# Designing a nanobody against YhbH

Our target is the ribosome hibernation protein YhbH from Cytophagales.

Here is its sequence: MKMIIETPNIKARKSLLDFVHEKVGKLEHLSDRIIEARVYLKVDKSDVTKNKVCEVKIVIPGDDLFASTQSNSFEDAVQQTVAALKHRIERWKNSNNKKLHETITPPQL

And here is our starting nanobody, numbered sequentially along the chain: QLQLVESGGGLVQAGGSMRLSCAASRNSAISWMGWHRQAPGKQRELVAKINDVGPNYADSVKGRFTISRDNTKNTVYLQMNSLKVEDTAVYYCAAELFFSDKIYWGQGTQVTVSS

Folding the sequences together gives this model.
């Protein structure tokens, strides 16, 4: 799985980047058909308290899976985003063997 | 290019309720959708937004306003209860696409709360 991490308008510490590699990288264990993970870490200027945003795209054959979360820390946002994607990836894996029409899980929120 | 179409709004008495809706013009990869408002002579402020974790609200509307979404239609709703005169403003739908720093805005809808 190829991983691309972008941190526009912030200076991410190496410890944060290592955390992203660890947590997002575990998604590769769910399927060997995952091609790429693209991670975007940014600050939402319109919210002063819960302004840490994590956006992730997972590239799979014939589709893309997306998740986005916002929290008071990047680490929390990363973990929540990974949790959302784990469910979507598992749904996608099962749909290849069943007659499900979508790879996206219904919104939990 | 994303376009946002707002509906709802109008005049309501204090203590009343109103529901706004906003539909995205196409099935784009939207990171979050939400509502901002601008009262006369004031700056535009966040009211509520929703992403994959759930809703976030401004303190001034917590417990009175509820944001929800229907991902199959790319539509969000703002249920406004227990309305106050100070809620009078133009309400703007807002959205941001994944991996973008650009916020897309609707044309705005007037909400007027009379005493």
């Amino acid at each position: 799985m190829k991983m691309i991490i972008e941190t526009p308008n912030i200076k991410a510490r190496k410890s944060l980047l290592d955390f992203v590699h660890e947590k997002v990288g575990k998604l590769e264990h769910l399927s060997d058909r995952i091609i790429e993970a693209r991670v975007y870490l940014k600050v939402d200027k319109s919210d002063v308290t819960k302004n840490k945003v994590c956006e992730v795209k997972i590239v799979i054959p014939g589709d893309d899976l997306f998740a986005s979360t916002q929290s008071n820390s990047f680490e929390d946002a990363v973990q929540q985003t990974v949790a959302a994607l784990k469910h979507r990836i598992e749904r996608w894996k099962n749909s290849n063997n069943k007659k499900l029409h979508e790879t996206i899980t219904p919104p939990q929120l | 290019q994303l376009q946002l179409v707002e509906s709802g709004g109008g005049l309501v008495q204090a203590g009343g309720s109103m529901r706004l809706s906003c539909a995205a013009s196409r099935n784009s990869a939207i990171s979050w959708m939400g509502w901002h408002r601008q009262a006369p002579g004031k700056q535009r402020e966040l009211v509520a937004k929703i992403n994959d974790v759930g809703p976030n609200y401004a303190d001034s509307v917590k417990g009175r306003f509820t944001i929800s979404r229907d991902n199959t239609k790319n539509t969000v709703y703002l249920q406004m209860n227990s309305l106050k005169v100070e809620d009078t403003a133009v309400y703007y739908c807002a959205a941001e696409l994944f991996f973008s720093d650009k916020i897309y805005w609707g044309q705005g809808t007037q909400v007027t709360v009379s005493s």

Every structure and outcome we discuss is a computed prediction, with nothing measured in the lab.

## Round 1: S31E

Predicted binding deteriorates sharply after S31E. The binder's S31, in CDR1, hydrogen-bonds to target E55 and S68, and with glutamate there, the complex cannot be modelled reliably. A longer, negative side chain probably crowds the site and repels E55.

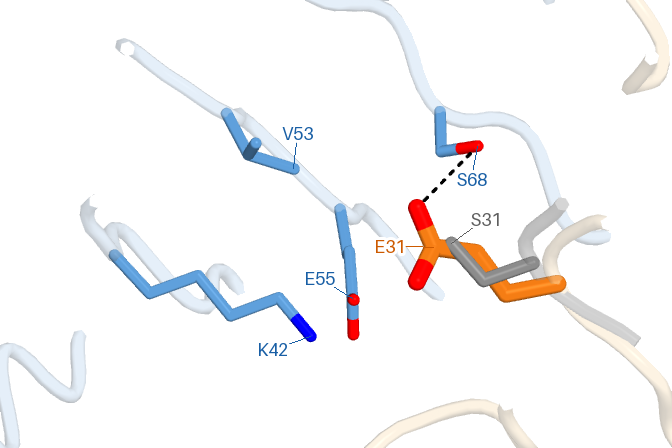
S31E beside target K42, V53, E55 and S68, with the old side chain gray, the new one orange and target residues blue. Here and below, any dashes link polar atoms that lie close in one sampled model; the description keeps to bonds found in a majority of the models.

## Round 2: F98V

When F98V enters the incumbent, our best design so far and still the starting sequence, predicted binding declines. F98, in the binder's CDR3, rests against target strand residues E55, F66, A67 and S68. The variant's placement is uncertain, but valine may be too short to cover that patch.

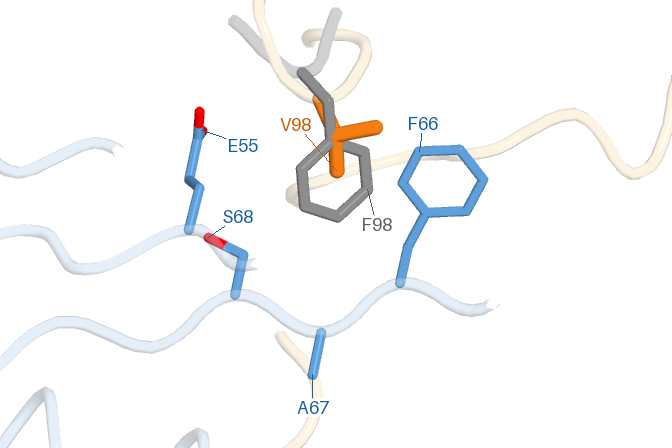
F98V with target E55, F66, A67 and S68.

## Round 3: D101M

The computed effect of D101M on binding is favorable, giving us a new incumbent. The CDR3 aspartate only grazes target N9, Y40 and K42, whereas methionine settles against the target loop at P8 and N9. A flexible, nonpolar chain plausibly suits the proline ring. The gain comes even though binder A29 loses contact with target F66, and binder K73 now lies near the similarly charged target R88.

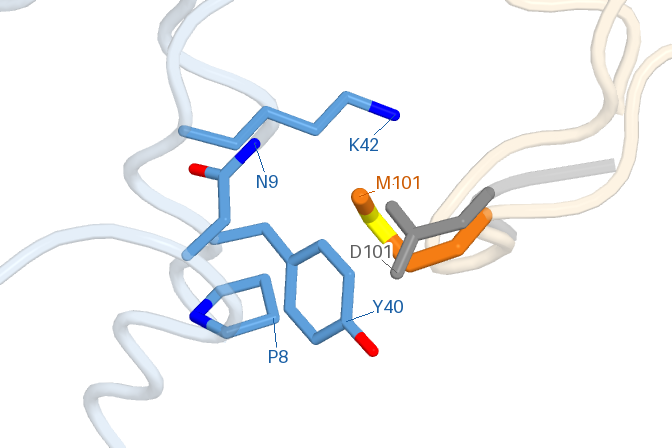
D101M with target P8, N9, Y40 and K42.

## Round 4: F98Y

The F98Y form is predicted to grip the target about as tightly as the incumbent. Tyrosine preserves the ring's contacts with target E55, F66, A67 and S68, and adds a hydrogen bond to the S68 backbone. Perhaps that bond only repays the cost of taking the hydroxyl out of water. F98 stays.

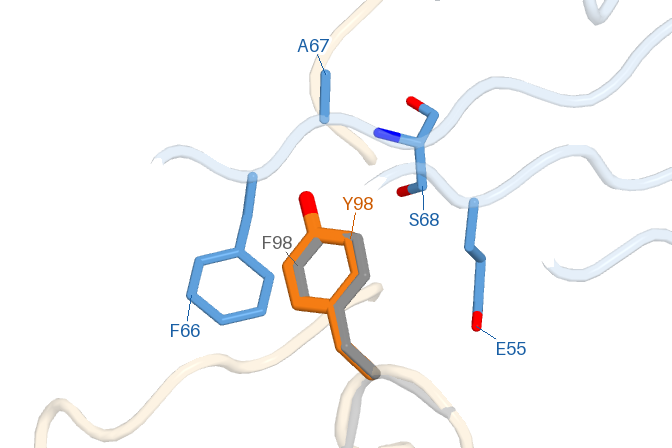
F98Y beside target E55, F66, A67 and S68.

## Round 5: F99W

Taken alone, F99W is expected to leave binding far weaker than the incumbent's. In CDR3, F99 nestles among target R38, Y40, E55, V56, K57 and F66, while its backbone hydrogen-bonds to E55. Tryptophan yields no dependable bound structure, which suggests that its larger ring system does not fit.

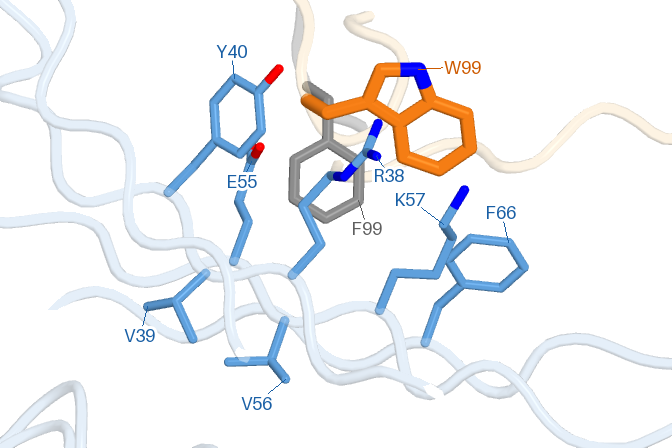
F99W among target R38, Y40, E55, V56, K57 and F66.

## Round 6: F98I

Modelled binding deteriorates after F98I. Isoleucine still reaches target E55, F66 and S68, but misses A67. Elsewhere, binder S31 loses a backbone hydrogen bond to target S68, and binder L46 and F99 lose touch with target D47 and F66, respectively. Replacing a flat ring with a branched chain may shift how the whole nanobody sits.

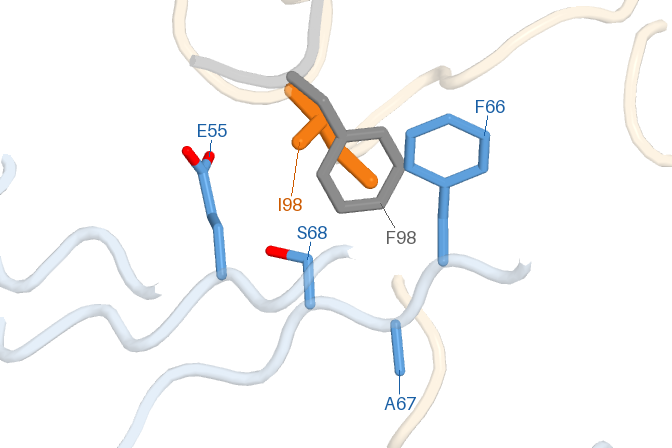
F98I with target E55, F66, A67 and S68.

## Round 7: M101Y

When M101Y is introduced into the incumbent, predicted binding falls steeply. Methionine lies against target P8 and N9, but we have no trustworthy picture of where tyrosine goes. A rigid, bulky ring may be unable to adapt to this loop as methionine does.

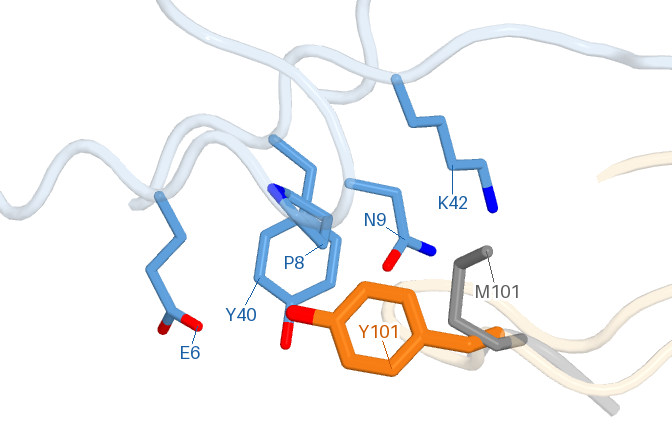
M101Y near target E6, P8, N9, Y40 and K42.

## Round 8: F99Y

The effect of F99Y on computed binding is strongly detrimental. Notice how little changes: just a hydroxyl on the ring that lies among target R38, Y40, K57 and their neighbors. Yet the binder can no longer be placed with confidence. Perhaps this site has neither room nor a partner for the hydroxyl that binder position 98 tolerates.

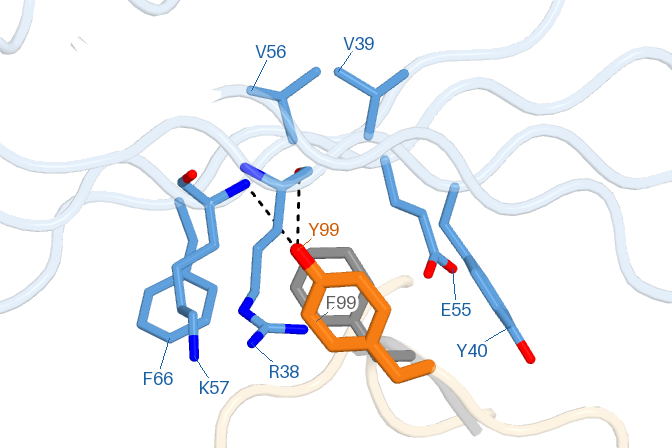
F99Y among target R38, Y40, E55, V56, K57 and F66.

## Round 9: D52T

The D52T form is predicted to grip more tightly, so T52 joins M101 in the incumbent. The CDR2 aspartate forms a salt bridge with R88 on a target helix and hydrogen-bonds to the backbone of target S68. Threonine gives up R88, keeps that hydrogen bond, fits against target A67 and S68, and pairs backbone to backbone with S68. Meanwhile, binder V53 loses contact with target Q80, and binder K73 is no longer close to target R88.

A snug fit along the strand, with less repulsion nearby, may outweigh the lost salt bridge.

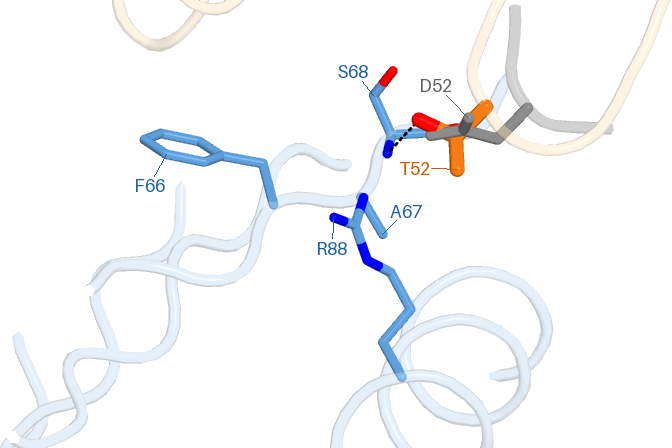
D52T with target F66, A67, S68 and R88.

## Round 10: M101N

On its own, M101N is expected to weaken binding relative to the incumbent. Where methionine leans on target P8 and N9, asparagine merely brushes them, along with Y40 and K42. Binder N51 also loses its contact with target S68. Like the original aspartate, asparagine seems too short and polar for this spot.

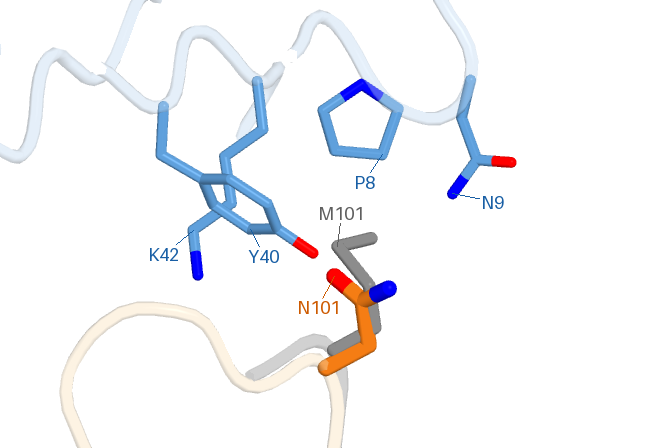
M101N near target P8, N9, Y40 and K42.

## Round 11: T52Q

Predicted binding deteriorates greatly after T52Q. Glutamine reaches target R88 and hydrogen-bonds to the backbone of target F66, but gives up threonine's contacts with A67 and S68, including the backbone pairing. Target S68 also loses its backbone hydrogen bond with binder S31 and its contact with binder N51. The longer side chain may pry CDR2 away from the strand.

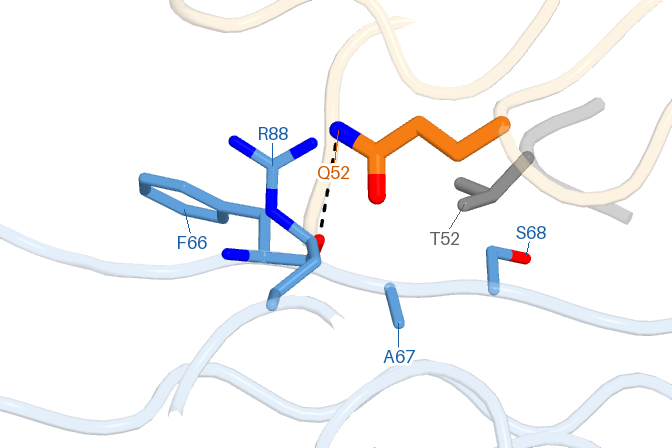
T52Q beside target F66, A67, S68 and R88.

## Round 12: F99Q

When F99Q goes into the incumbent, computed binding declines sharply. No reliable arrangement of the complex emerges, so we can only infer the reason. A flexible, polar amide probably cannot replace the flat, nonpolar face that phenylalanine offers to target Y40 and the long side chains of R38 and K57.

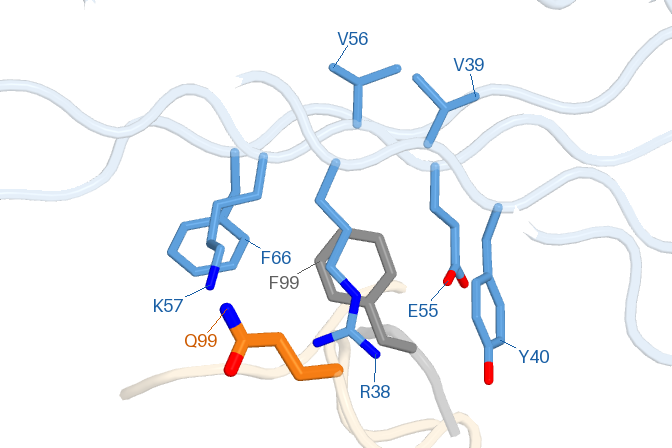
F99Q laid onto the earlier design's pose, with target R38, Y40, E55, V56, K57 and F66.

## Round 13: F98L

The predicted effect of F98L on binding is detrimental. Leucine holds on to target E55 and F66 but lets go of A67 and S68. Put that beside valine and isoleucine, and hydrophobicity alone looks insufficient: spanning this patch seems to take a ring.

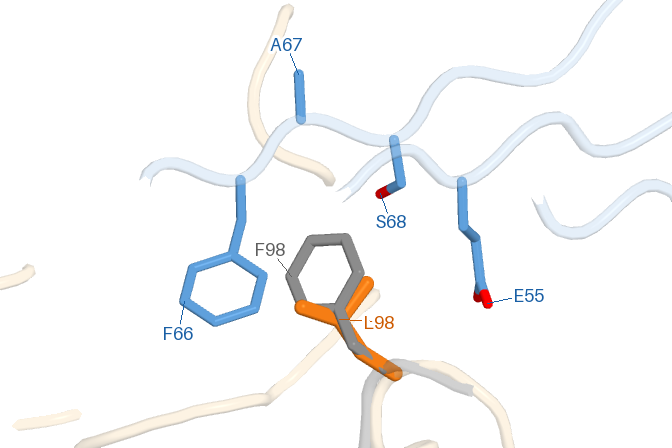
F98L with target E55, F66, A67 and S68.

## Round 14: F98W

The F98W form is modelled to grip the target far less tightly. Phenylalanine's seat against target E55 and F66 through S68 gives way to an uncertain placement of the binder. Since tyrosine is tolerated here, the likely problem is the width of tryptophan's fused rings.

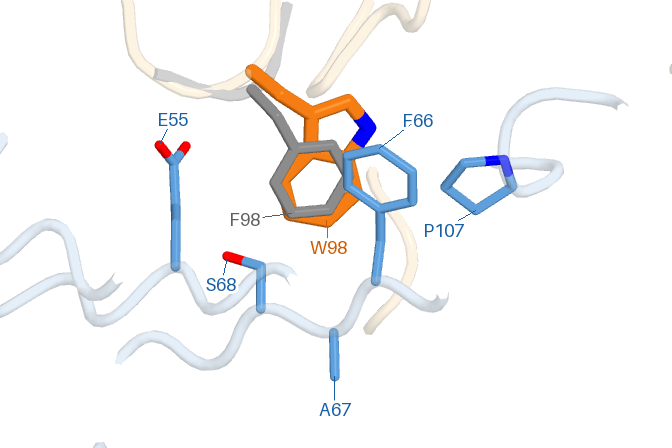
F98W near target E55, F66, A67, S68 and P107.

## Round 15: N51R

Taken alone, N51R is expected to make binding far tighter, and it joins T52 and M101 in the incumbent. The CDR2 asparagine simply rests against target S68. Arginine forms salt bridges with target D44 and E55, lies along target V53, S68 and T69, and hydrogen-bonds to target Q70. Both parts of the side chain appear useful, with the long stem covering the strands and the positive tip reaching the acidic residues.

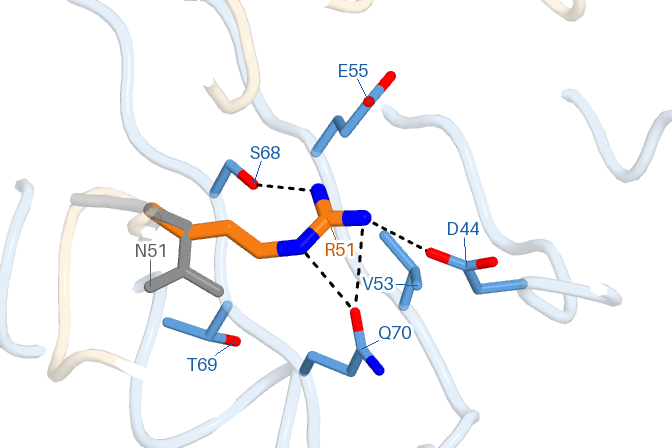
N51R among target D44, V53, E55, S68, T69 and Q70.

## Round 16: R51T

Computed binding deteriorates severely after R51T, so R51 stays. Threonine only skims target S68, T69 and Q70, and the salt bridges to target D44 and E55 disappear. Binder T52 also loses its backbone pairing with target S68. A short, neutral, branched residue apparently misses the acids and may unsettle its neighbor too.

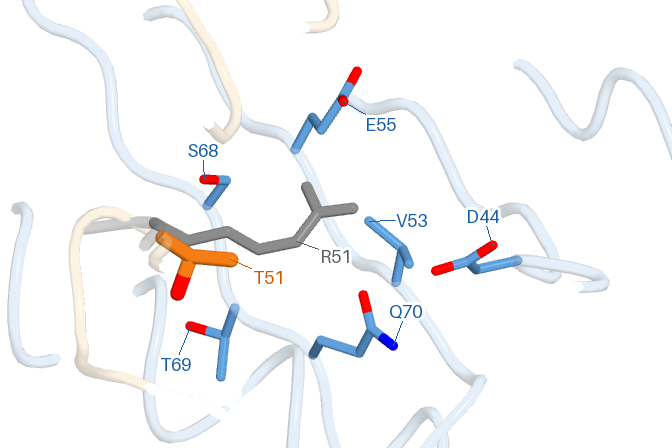
R51T with target D44, V53, E55, S68, T69 and Q70.

## What this target wants from a binder

Our best design carries the mutations N51R, D52T and D101M. It is predicted to bind far better than the start, and its interface is modelled with confidence.

Here is its sequence: QLQLVESGGGLVQAGGSMRLSCAASRNSAISWMGWHRQAPGKQRELVAKIRTVGPNYADSVKGRFTISRDNTKNTVYLQMNSLKVEDTAVYYCAAELFFSMKIYWGQGTQVTVSS

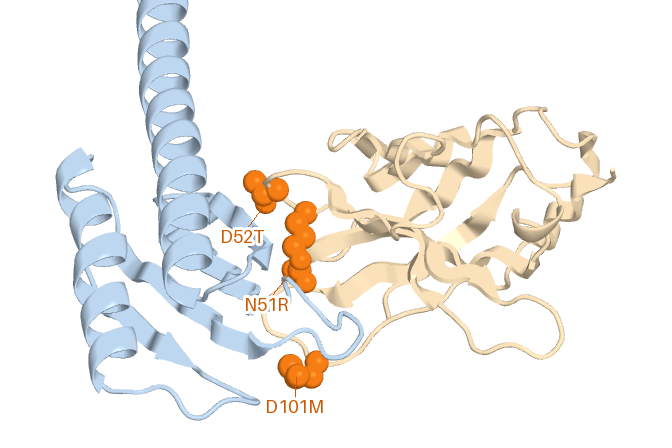
The whole final complex, with the target pale blue, the binder pale orange and the side chains changed by N51R, D52T and D101M as orange spheres.

So what do we take away? In the binder's CDR2, the predictions favor a long, positive arginine at 51, reaching target D44 and E55, and a compact threonine at 52, paired with the target strand at S68. In CDR1, they favor keeping the small, polar S31.

In CDR3, they favor phenylalanine or tyrosine at 98, phenylalanine over every replacement tried at 99, and a flexible, nonpolar methionine at 101 against target P8 and N9. Binder K49 also forms salt bridges with target D44 and D47, as binder E96 does with target K42, though no round tests their contribution.

The predictions steer us away from glutamate at binder position 31, short neutral residues at 51 and glutamine at 52. They also disfavor aliphatic side chains or tryptophan at 98, extra bulk or polarity at 99, and short polar residues or tyrosine at 101.